The target is an Hpt domain-containing protein from Ramlibacter, possibly one domain of it: MSSADPPAAGAAPLSFQERMRLLQIDWQAQLPGRLEEAHRLLITCASSPDDAPAMEALHRLMHTLAGSAGTFGLAEFGLRARAIEDELDRLMAKARRSTADFGGVAVALQALRDTLGKA

The starting binder is a 93-residue minibinder: PEERERARKEFIREALEFLRQWKKDNPDPDGGQLQFLLQVLALLLPGDEAYDEVQRIKDRFDRRVARGDNRRDAVRDVLSELEDLFRRAERRA

Co-folded model of the target and the binder:
């Protein structure tokens, strides 16, 4: 309640566009860590191809990136993340998987990580 | 008070413009894209009736997803509700 005293009694609140920019900055700051986690999960999946929790976690991470990037104007990044998510869906539908099944995901994830390094 | 109301109305107008542009940029959105949009809008709306309405829309969508409802229908319904919400909020003086 006392914290309800606007410290900016005379200051204007941030505009919608300014708040969106702050969210975009925060989201982009998290990308390197999220892509590093995706890389670690991929290693686990390739090493243990039938590890369902690792694959579900990697799928969820790609789903999250695919879902968020277009809101922040990174539509191409989002499409690449979606392609990885789709490939994971295909792999998850198989009765059995091998290390080799993850080769395409590895190439695509590295390309996505390389895109972040160029930005 | 009048200054605050003008700022709120302009904020809602900007949110509606953003939503319309988002729909153009994301013409066939899936549930994950919609959930993220709803989270962003809820975070950006100042604490007023619009915030509560966006939270209610998000909760309904999450429940439909959890029970396996048709995703395309659920997404369509939410986008319609959200645009209606902002149109009403924009007209409220």
């Amino acid at each position: 309640m006392s914290s309800a005293d606007p410290p900016a009694a005379g200051a204007a609140p941030l505009s919608f566009q300014e708040r969106m920019r702050l969210l975009q900055i925060d989201w982009q700051a998290q990308l390197p860590g999220r892509l590093e986690e995706a890389h670690r999960l991929l290693i686990t999946c390739a090493s243990s191809p039938d590890d369902a929790p690792a694959m579900e976690a990697l799928h969820r991470l790609m789903h999250t990136l695919a879902g968020s990037a277009g809101t922040f104007g990174l539509a191409e990044f989002g499409l690449r993340a979606r392609a990885i998510e789709d490939e994971l869906d295909r792999l998850m539908a198989k009765a059995r998987r091998s290390t080799a099944d993850f080769g395409g995901v590895a190439v695509a994830l590295q390309a996505l990580r390389d895109t972040l390094g160029k930005a | 008070p009048e200054e605050r109301e003008r700022a709120r109305k302009e904020f809602i107008r900007e949110a509606l413009e953003f939503l319309r542009q988002w729909k153009k940029d994301n013409p066939d959105p899936d549930g994950g894209q919609l959930q993220f949009l709803l989270q962003v809008l809820a975070l950006l709306l100042p604490g007023d009736e619009a915030y509560d309405e966006v939270q209610r829309i998000k909760d309904r969508f999450d429940r439909r997803v959890a029970r396996g409802d048709n995703r395309r229908d659920a997404v369509r319904d939410v986008l319609s509700e959200l645009e209606d919400l902002f149109r009403r909020a924009e007209r409220r003086a």

The site is mostly helical. One stretch of the target offers hydrophobic Phe16, Met20 and Leu23, edged by Ser15, Gln17 and Arg19. Another offers Gly67, Ser68, Gly70, Thr71 and Phe72, with Arg82 further along. The binder meets them with its first two helices and the loop between. Nothing here has been assayed; structures and binding effects alike are a model's predictions. Each round alters the best design so far, the template.

The run opens with F18N/G32S/F36Q/L44E. The binder's Phe18 rests on the target's Phe16 and Met20, Gly32 grazes His63 and Gly67, Phe36 lies against Ser68, Thr71 and Phe72, and Leu44 covers Phe16, Arg19, Met20 and Leu23. The mutant should bind far less avidly than the template. The model cannot place it reliably. Making these hydrophobic side chains polar together probably strips the interface of its core, though no single swap can be blamed.

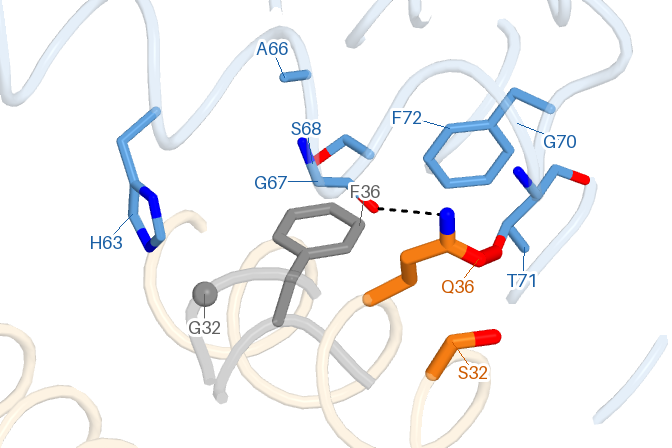
F36Q and G32S beside target His63, Gly67, Ser68, Thr71 and Phe72, with old side chains gray, new ones orange and target residues blue. Here and below, any dashes link polar atoms that lie close in one sampled model; the description keeps to bonds found in a majority of the models.

Round two is F11V/E14R/L44I. The binder's Phe11 contacts the target's Ser15, Phe16 and Arg19, Glu14 leans on Phe16 and hydrogen-bonds to its backbone, and Leu44 sits on the hydrophobic patch. As a result of these swaps, predicted affinity falls steeply. No dependable pose emerges. All the altered positions touch target Phe16, so its surroundings may be changing too much at once.

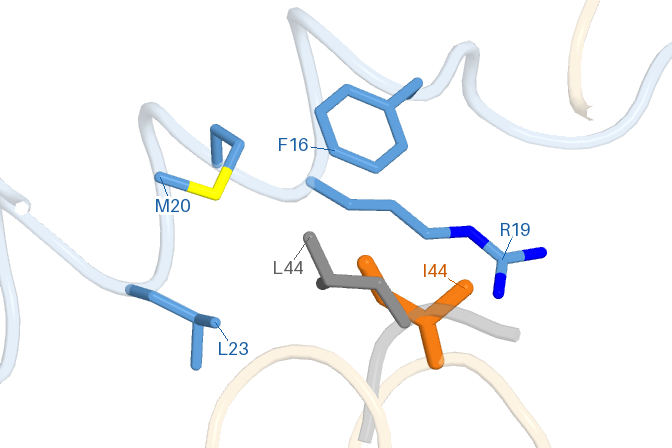
L44I laid onto the earlier design's pose, with target Phe16, Arg19, Met20 and Leu23.

Next comes A15L/N26R/L41P/L43V. The binder's Ala15 and Leu41 both touch target Phe16, while Asn26 only brushes Gly70 and Leu43 brushes Leu23. Per the model, the combination probably impairs recognition severely. The binding mode becomes uncertain. Proline within helix 2 is a natural suspect, since it breaks backbone hydrogen bonding, but leucine at 15 could also crowd the target's ring.

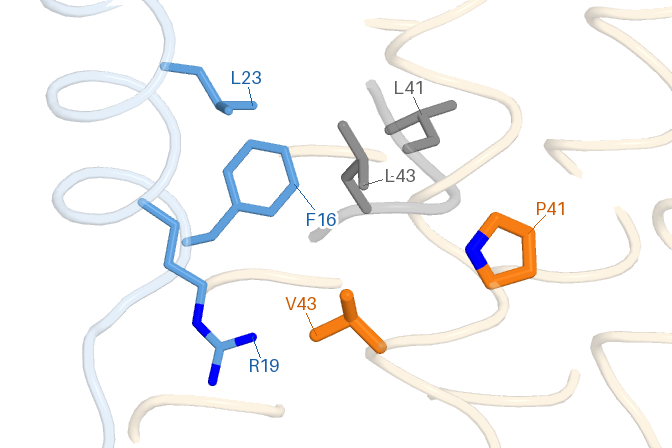
L43V and L41P laid onto the earlier design's pose, near target Phe16, Arg19 and Leu23.

Round four tests E14R alone, replacing the glutamate that bonds to the backbone of target Phe16. From what the model says, it likely diminishes binding. Arg14 still touches Phe16, but the hydrogen bond is gone and the binder's Leu41 loses that ring. A long, positive side chain may fit poorly in a region that includes the target's Arg19.

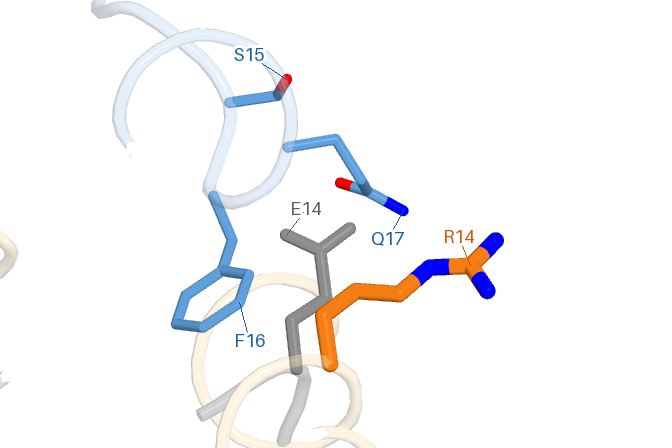
E14R beside target Ser15, Phe16 and Gln17.

Round five, F18H, changes the binder ring that lies on the target's Phe16 and Met20. This mutant should bind much less avidly than the template. It has no trustworthy pose. Histidine is smaller and more polar, and this template may depend on the hydrophobic cover that phenylalanine gives.

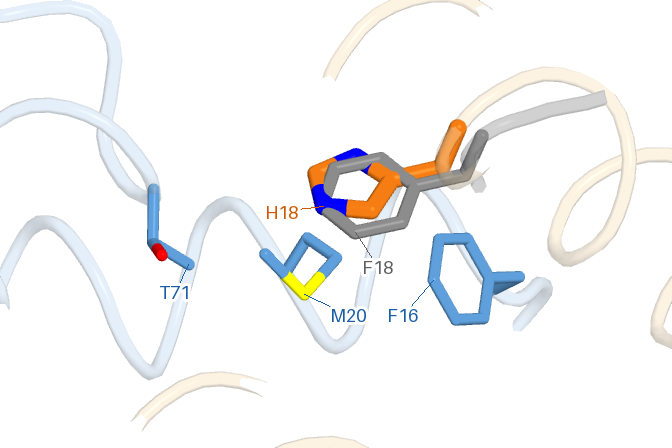
F18H with target Phe16, Met20 and Thr71.

V40M then replaces the helix 2 valine that sits against target Met20. With this swap, computed affinity drops sharply. The model finds no convincing arrangement of the complex. I suspect the space suits a compact side chain and that methionine's extra length holds the surfaces apart.

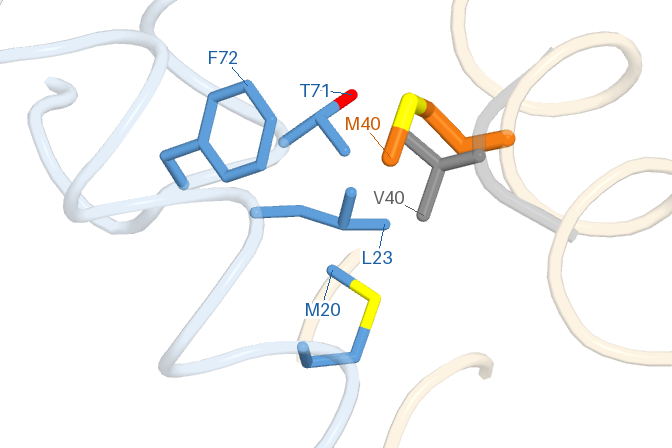
V40M among target Met20, Leu23, Thr71 and Phe72.

Round seven is L43K, at a binder leucine that only skims target Leu23. Per the model, it probably enhances recognition, and it becomes the template. Lys43 makes no lasting contact with the target, so contacts do not explain the gain. A charged residue may simply suit this edge position better than a little-used hydrophobic one.

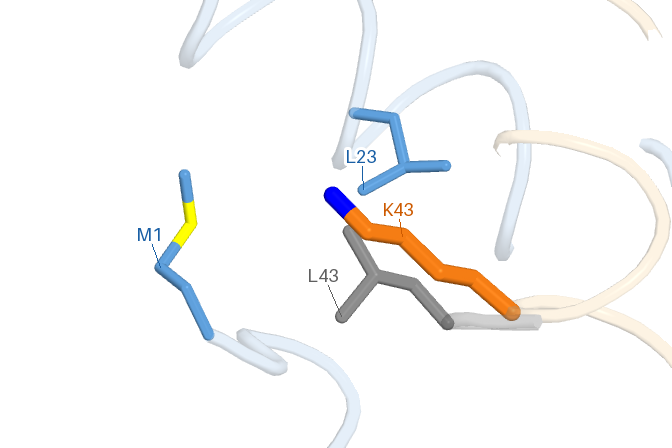
L43K with target Met1 and Leu23.

E14G returns to the glutamate that leans on target Phe16 and bonds to its backbone. The model says it likely strengthens binding, and the swap is carried forward. The backbone of Gly14 now hydrogen-bonds to target Gln17. Glycine and arginine both give up the original bond, so that loss alone cannot explain arginine's result. More likely, having no side chain lets helix 1 approach closely.

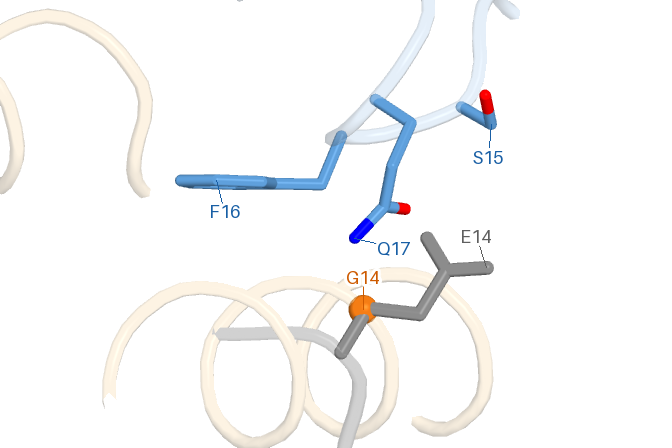
E14G beside target Ser15, Phe16 and Gln17.

Round nine combines F18V/D25S/L44N. The binder's Phe18 and Leu44 share the target's Phe16 and Met20, Leu44 also bonds through its backbone to Arg19, and Asp25 just reaches Ala75. The mutant should bind far less avidly than the template. Its placement is unresolved. Shrinking one hydrophobic residue and making the other polar plausibly leaves the patch poorly covered.

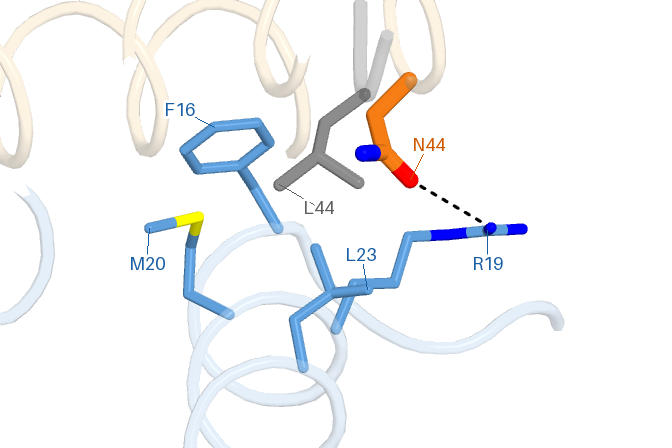
L44N facing target Phe16, Arg19, Met20 and Leu23.

Round ten brings E10R/F11D/D30T/Y51R. The binder's Glu10 and Tyr51 have no regular partner on the target, Phe11 lies on Ser15, Phe16 and Arg19, and Asp30 forms a salt bridge with Arg82. As a result of these swaps, predicted affinity increases, and all are kept.

Asp11 still touches target Ser15 and Phe16, and adds a hydrogen bond to the Phe16 backbone and a salt bridge with Arg19. Thr30 rests against Arg82 without the charge pairing, and neither new arginine makes steady contact. Elsewhere, binder Phe18 gains Thr71, and Val40 picks up Leu23 as Leu44 lets it go. A carboxylate well matched to a backbone amide and an arginine is an appealing explanation, but F11D is not tested alone.

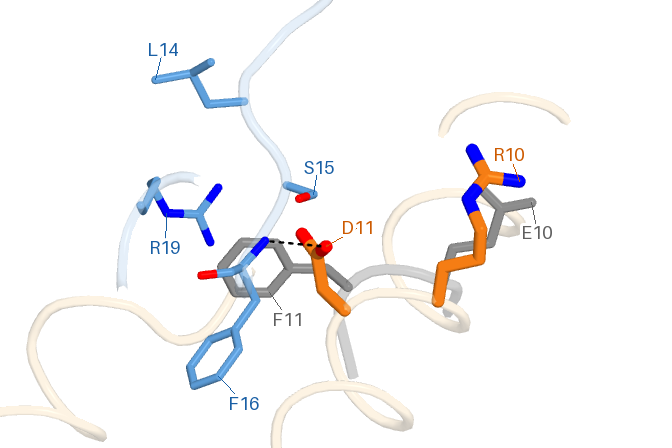
F11D and E10R near target Leu14, Ser15, Phe16 and Arg19.

Round eleven tries F18H on this newer template, where the binder's Phe18 touches the target's Phe16, Met20 and Thr71. Per the model, it probably leaves recognition about intact, and the template stays. His18 keeps Met20, loses Phe16 and hydrogen-bonds to the Thr71 backbone. The same swap was very costly in round five, so context matters: the intervening changes may hold the binder where the new bond can repay the lost packing.

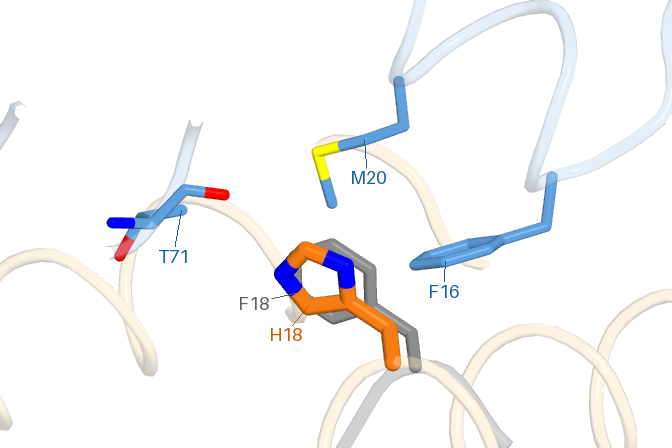
F18H on the newer template, with target Phe16, Met20 and Thr71.

D11H/A15I/L45V follows. The binder's Asp11 bonds to the target's Phe16 backbone and Arg19, Ala15 touches Phe16, and Leu45 grazes Arg19. From what the model says, the set likely weakens binding. His11 retains only Ser15, Ile15 still meets Phe16, Val45 has no consistent contact, and binder Phe18 loses Thr71. Removing the aspartate's polar interactions is the likeliest cost, although the bulkier residue at 15 may contribute.

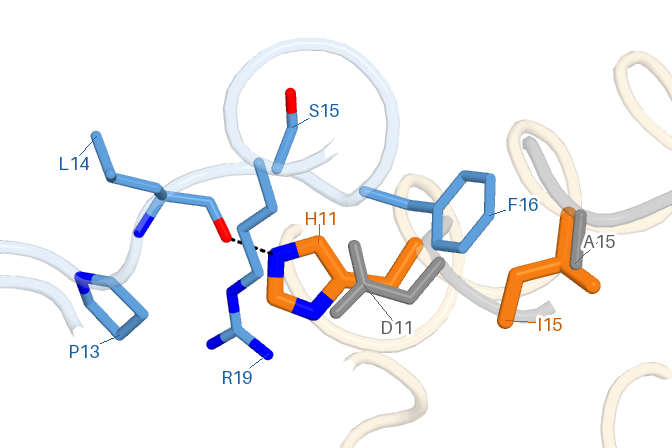
D11H and A15I near target Pro13, Ser15, Phe16 and Arg19.

Round thirteen is W22F/F36I/P46E. The binder's Trp22 leans on and hydrogen-bonds to target Thr71, Phe36 spans Gly67, Ser68, Thr71 and Phe72, and Pro46 lightly touches Arg19. This mutant should bind much less avidly than the template. The model settles on no clear pose. A flat ring suits a helix face made shallow by glycine and serine, and branched isoleucine may cover it badly, but the swaps are not separated.

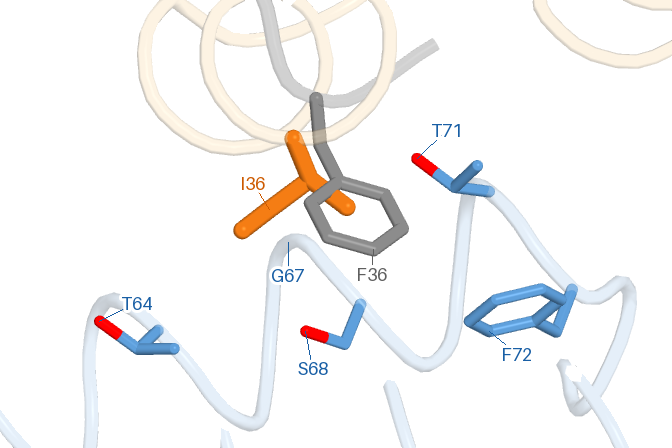
F36I against target Gly67, Ser68, Thr71 and Phe72.

Round fourteen regroups earlier swaps as F18H/W22F/G32S. The binder's Phe18 contacts the target's Phe16, Met20 and Thr71, Trp22 bonds to Thr71, and Gly32 brushes Gly67. With these swaps, modelled affinity increases, and the variant becomes the template.

His18 bonds to the target's Thr71 backbone while keeping both Phe16 and Met20. Phe22 lies on Gly70 and Thr71, and Ser32 only grazes His63 and Gly67. Binder Val40 gains Thr71, while Asn26 loses its packing and backbone bond at Gly70. Since F18H alone was neutral, the gain seems to need at least one of its companions; perhaps the smaller ring at 22 lets histidine settle in. Evidently W22F and G32S are not harmful in every setting.

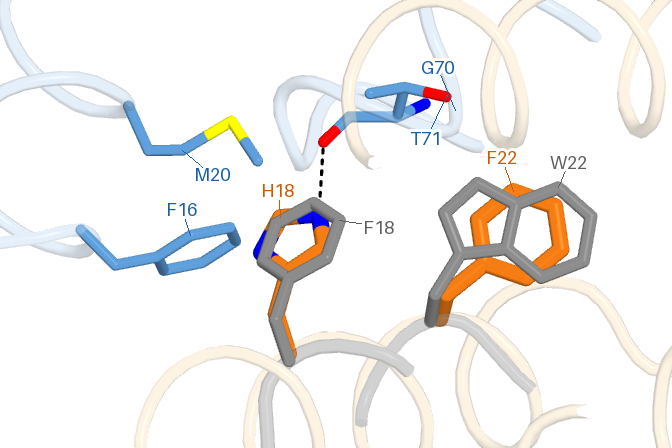
F18H and W22F with target Phe16, Met20, Gly70 and Thr71.

A7E changes a helix 1 alanine with no steady target contact. Per the model, it probably leaves recognition much as it is, so the template stands. Glu7 just reaches target Pro13, and the position is presumably too peripheral to matter much.

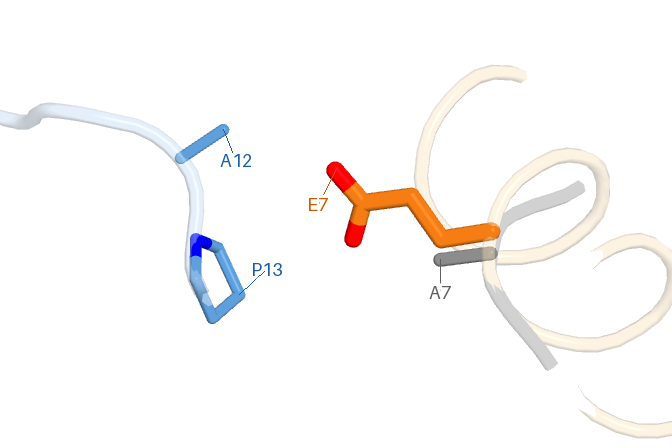
A7E near target Ala12 and Pro13.

Round sixteen, Q33H, replaces the binder glutamine lying against target Gly67. The model indicates that it likely diminishes binding greatly. His33 still touches Gly67, and binder Asn26 regains its bond to the Gly70 backbone, while Val40 loses Thr71. These modest shifts hardly explain so large a drop. A rigid ring may fit the close approach to glycine less well than flexible glutamine.

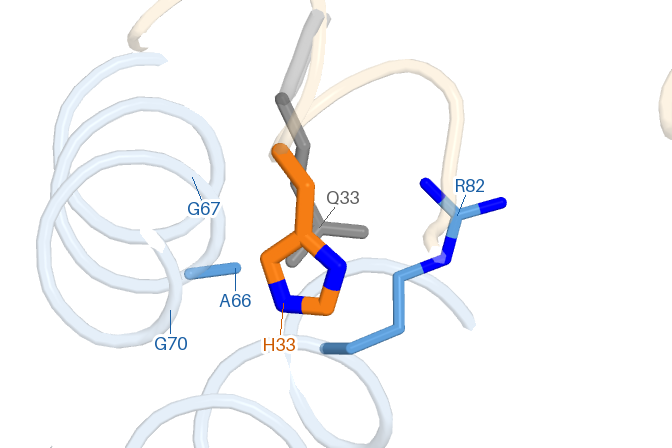
Q33H with target Ala66, Gly67, Gly70 and Arg82.

E17A/H18K/L37E/L44R comes next. The binder's Glu17 hydrogen-bonds to the target's Gln17, His18 links Phe16 and Met20 with the Thr71 backbone, Leu37 skims Thr71, and Leu44 covers the hydrophobic patch. The mutant should bind far less avidly than the template. No reliable complex is obtained. Burying new charges is probably costly, and arginine at 44 would also face target Arg19.

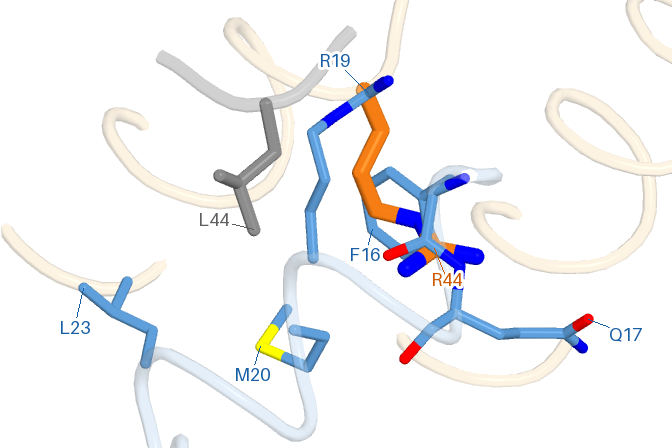
L44R laid onto the earlier design's pose, with target Phe16, Arg19, Met20 and Leu23.

Round eighteen is D25E/S32T/F36L/L41M. The binder's Asp25 grazes the target's Ala75, Ser32 grazes His63 and Gly67, Phe36 spreads over Gly67, Ser68, Thr71 and Phe72, and Leu41 touches Phe16. As a result of these swaps, predicted affinity decreases sharply. The pose is again uncertain. Each change looks conservative, so shape probably matters as well as hydrophobicity; the lost ring at 36 is my first suspect, though unproven.

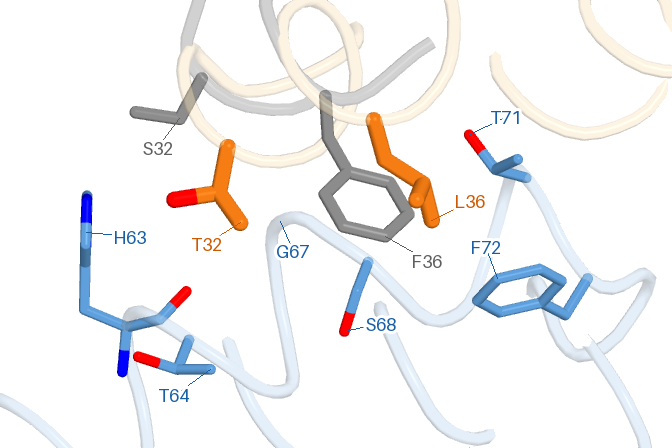
F36L and S32T near target His63, Gly67, Ser68, Thr71 and Phe72.

The best design is the one from round fourteen, carrying E10R/F11D/E14G/F18H/W22F/D30T/G32S/L43K/Y51R. It is predicted to bind far better than the start, with a confidently modelled interface.

Its sequence is: PEERERARKRDIRGALEHLRQFKKDNPDPTGSQLQFLLQVLAKLLPGDEARDEVQRIKDRFDRRVARGDNRRDAVRDVLSELEDLFRRAERRA

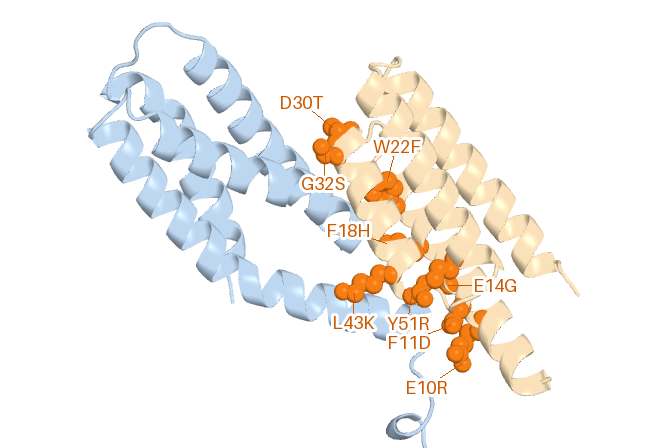
The final complex, with the target pale blue, the binder pale orange and side chains that differ from the start as orange spheres.

The predictions favor a binder that surrounds the target's Phe16, Met20 and Leu23 with well-fitted hydrophobic side chains: valine at 40, leucine at 41 and 44, and a small alanine at 15. Over the target's shallow Gly67 to Phe72 stretch, they favor phenylalanine at 36, an aromatic ring at 22 and glutamine at 33. The evidence is direct for Val40 and Gln33. Every variant altering 36, 41 or 44 fared badly, but each carried other swaps too.

Polar groups seem to earn their place where they have a partner: binder Asp11 with the target's Arg19 and Phe16 backbone, Glu17 with Gln17, and His18 with the Thr71 backbone, the last only in a suitable template. Glycine is favored at 14 and lysine at the exposed position 43, while the salt bridge to target Arg82 appears dispensable. The predictions argue against arginine at 14, methionine at 40 and histidine at 33, and more tentatively against proline in helix 2, charges on the hydrophobic patch and loss of the ring at 36.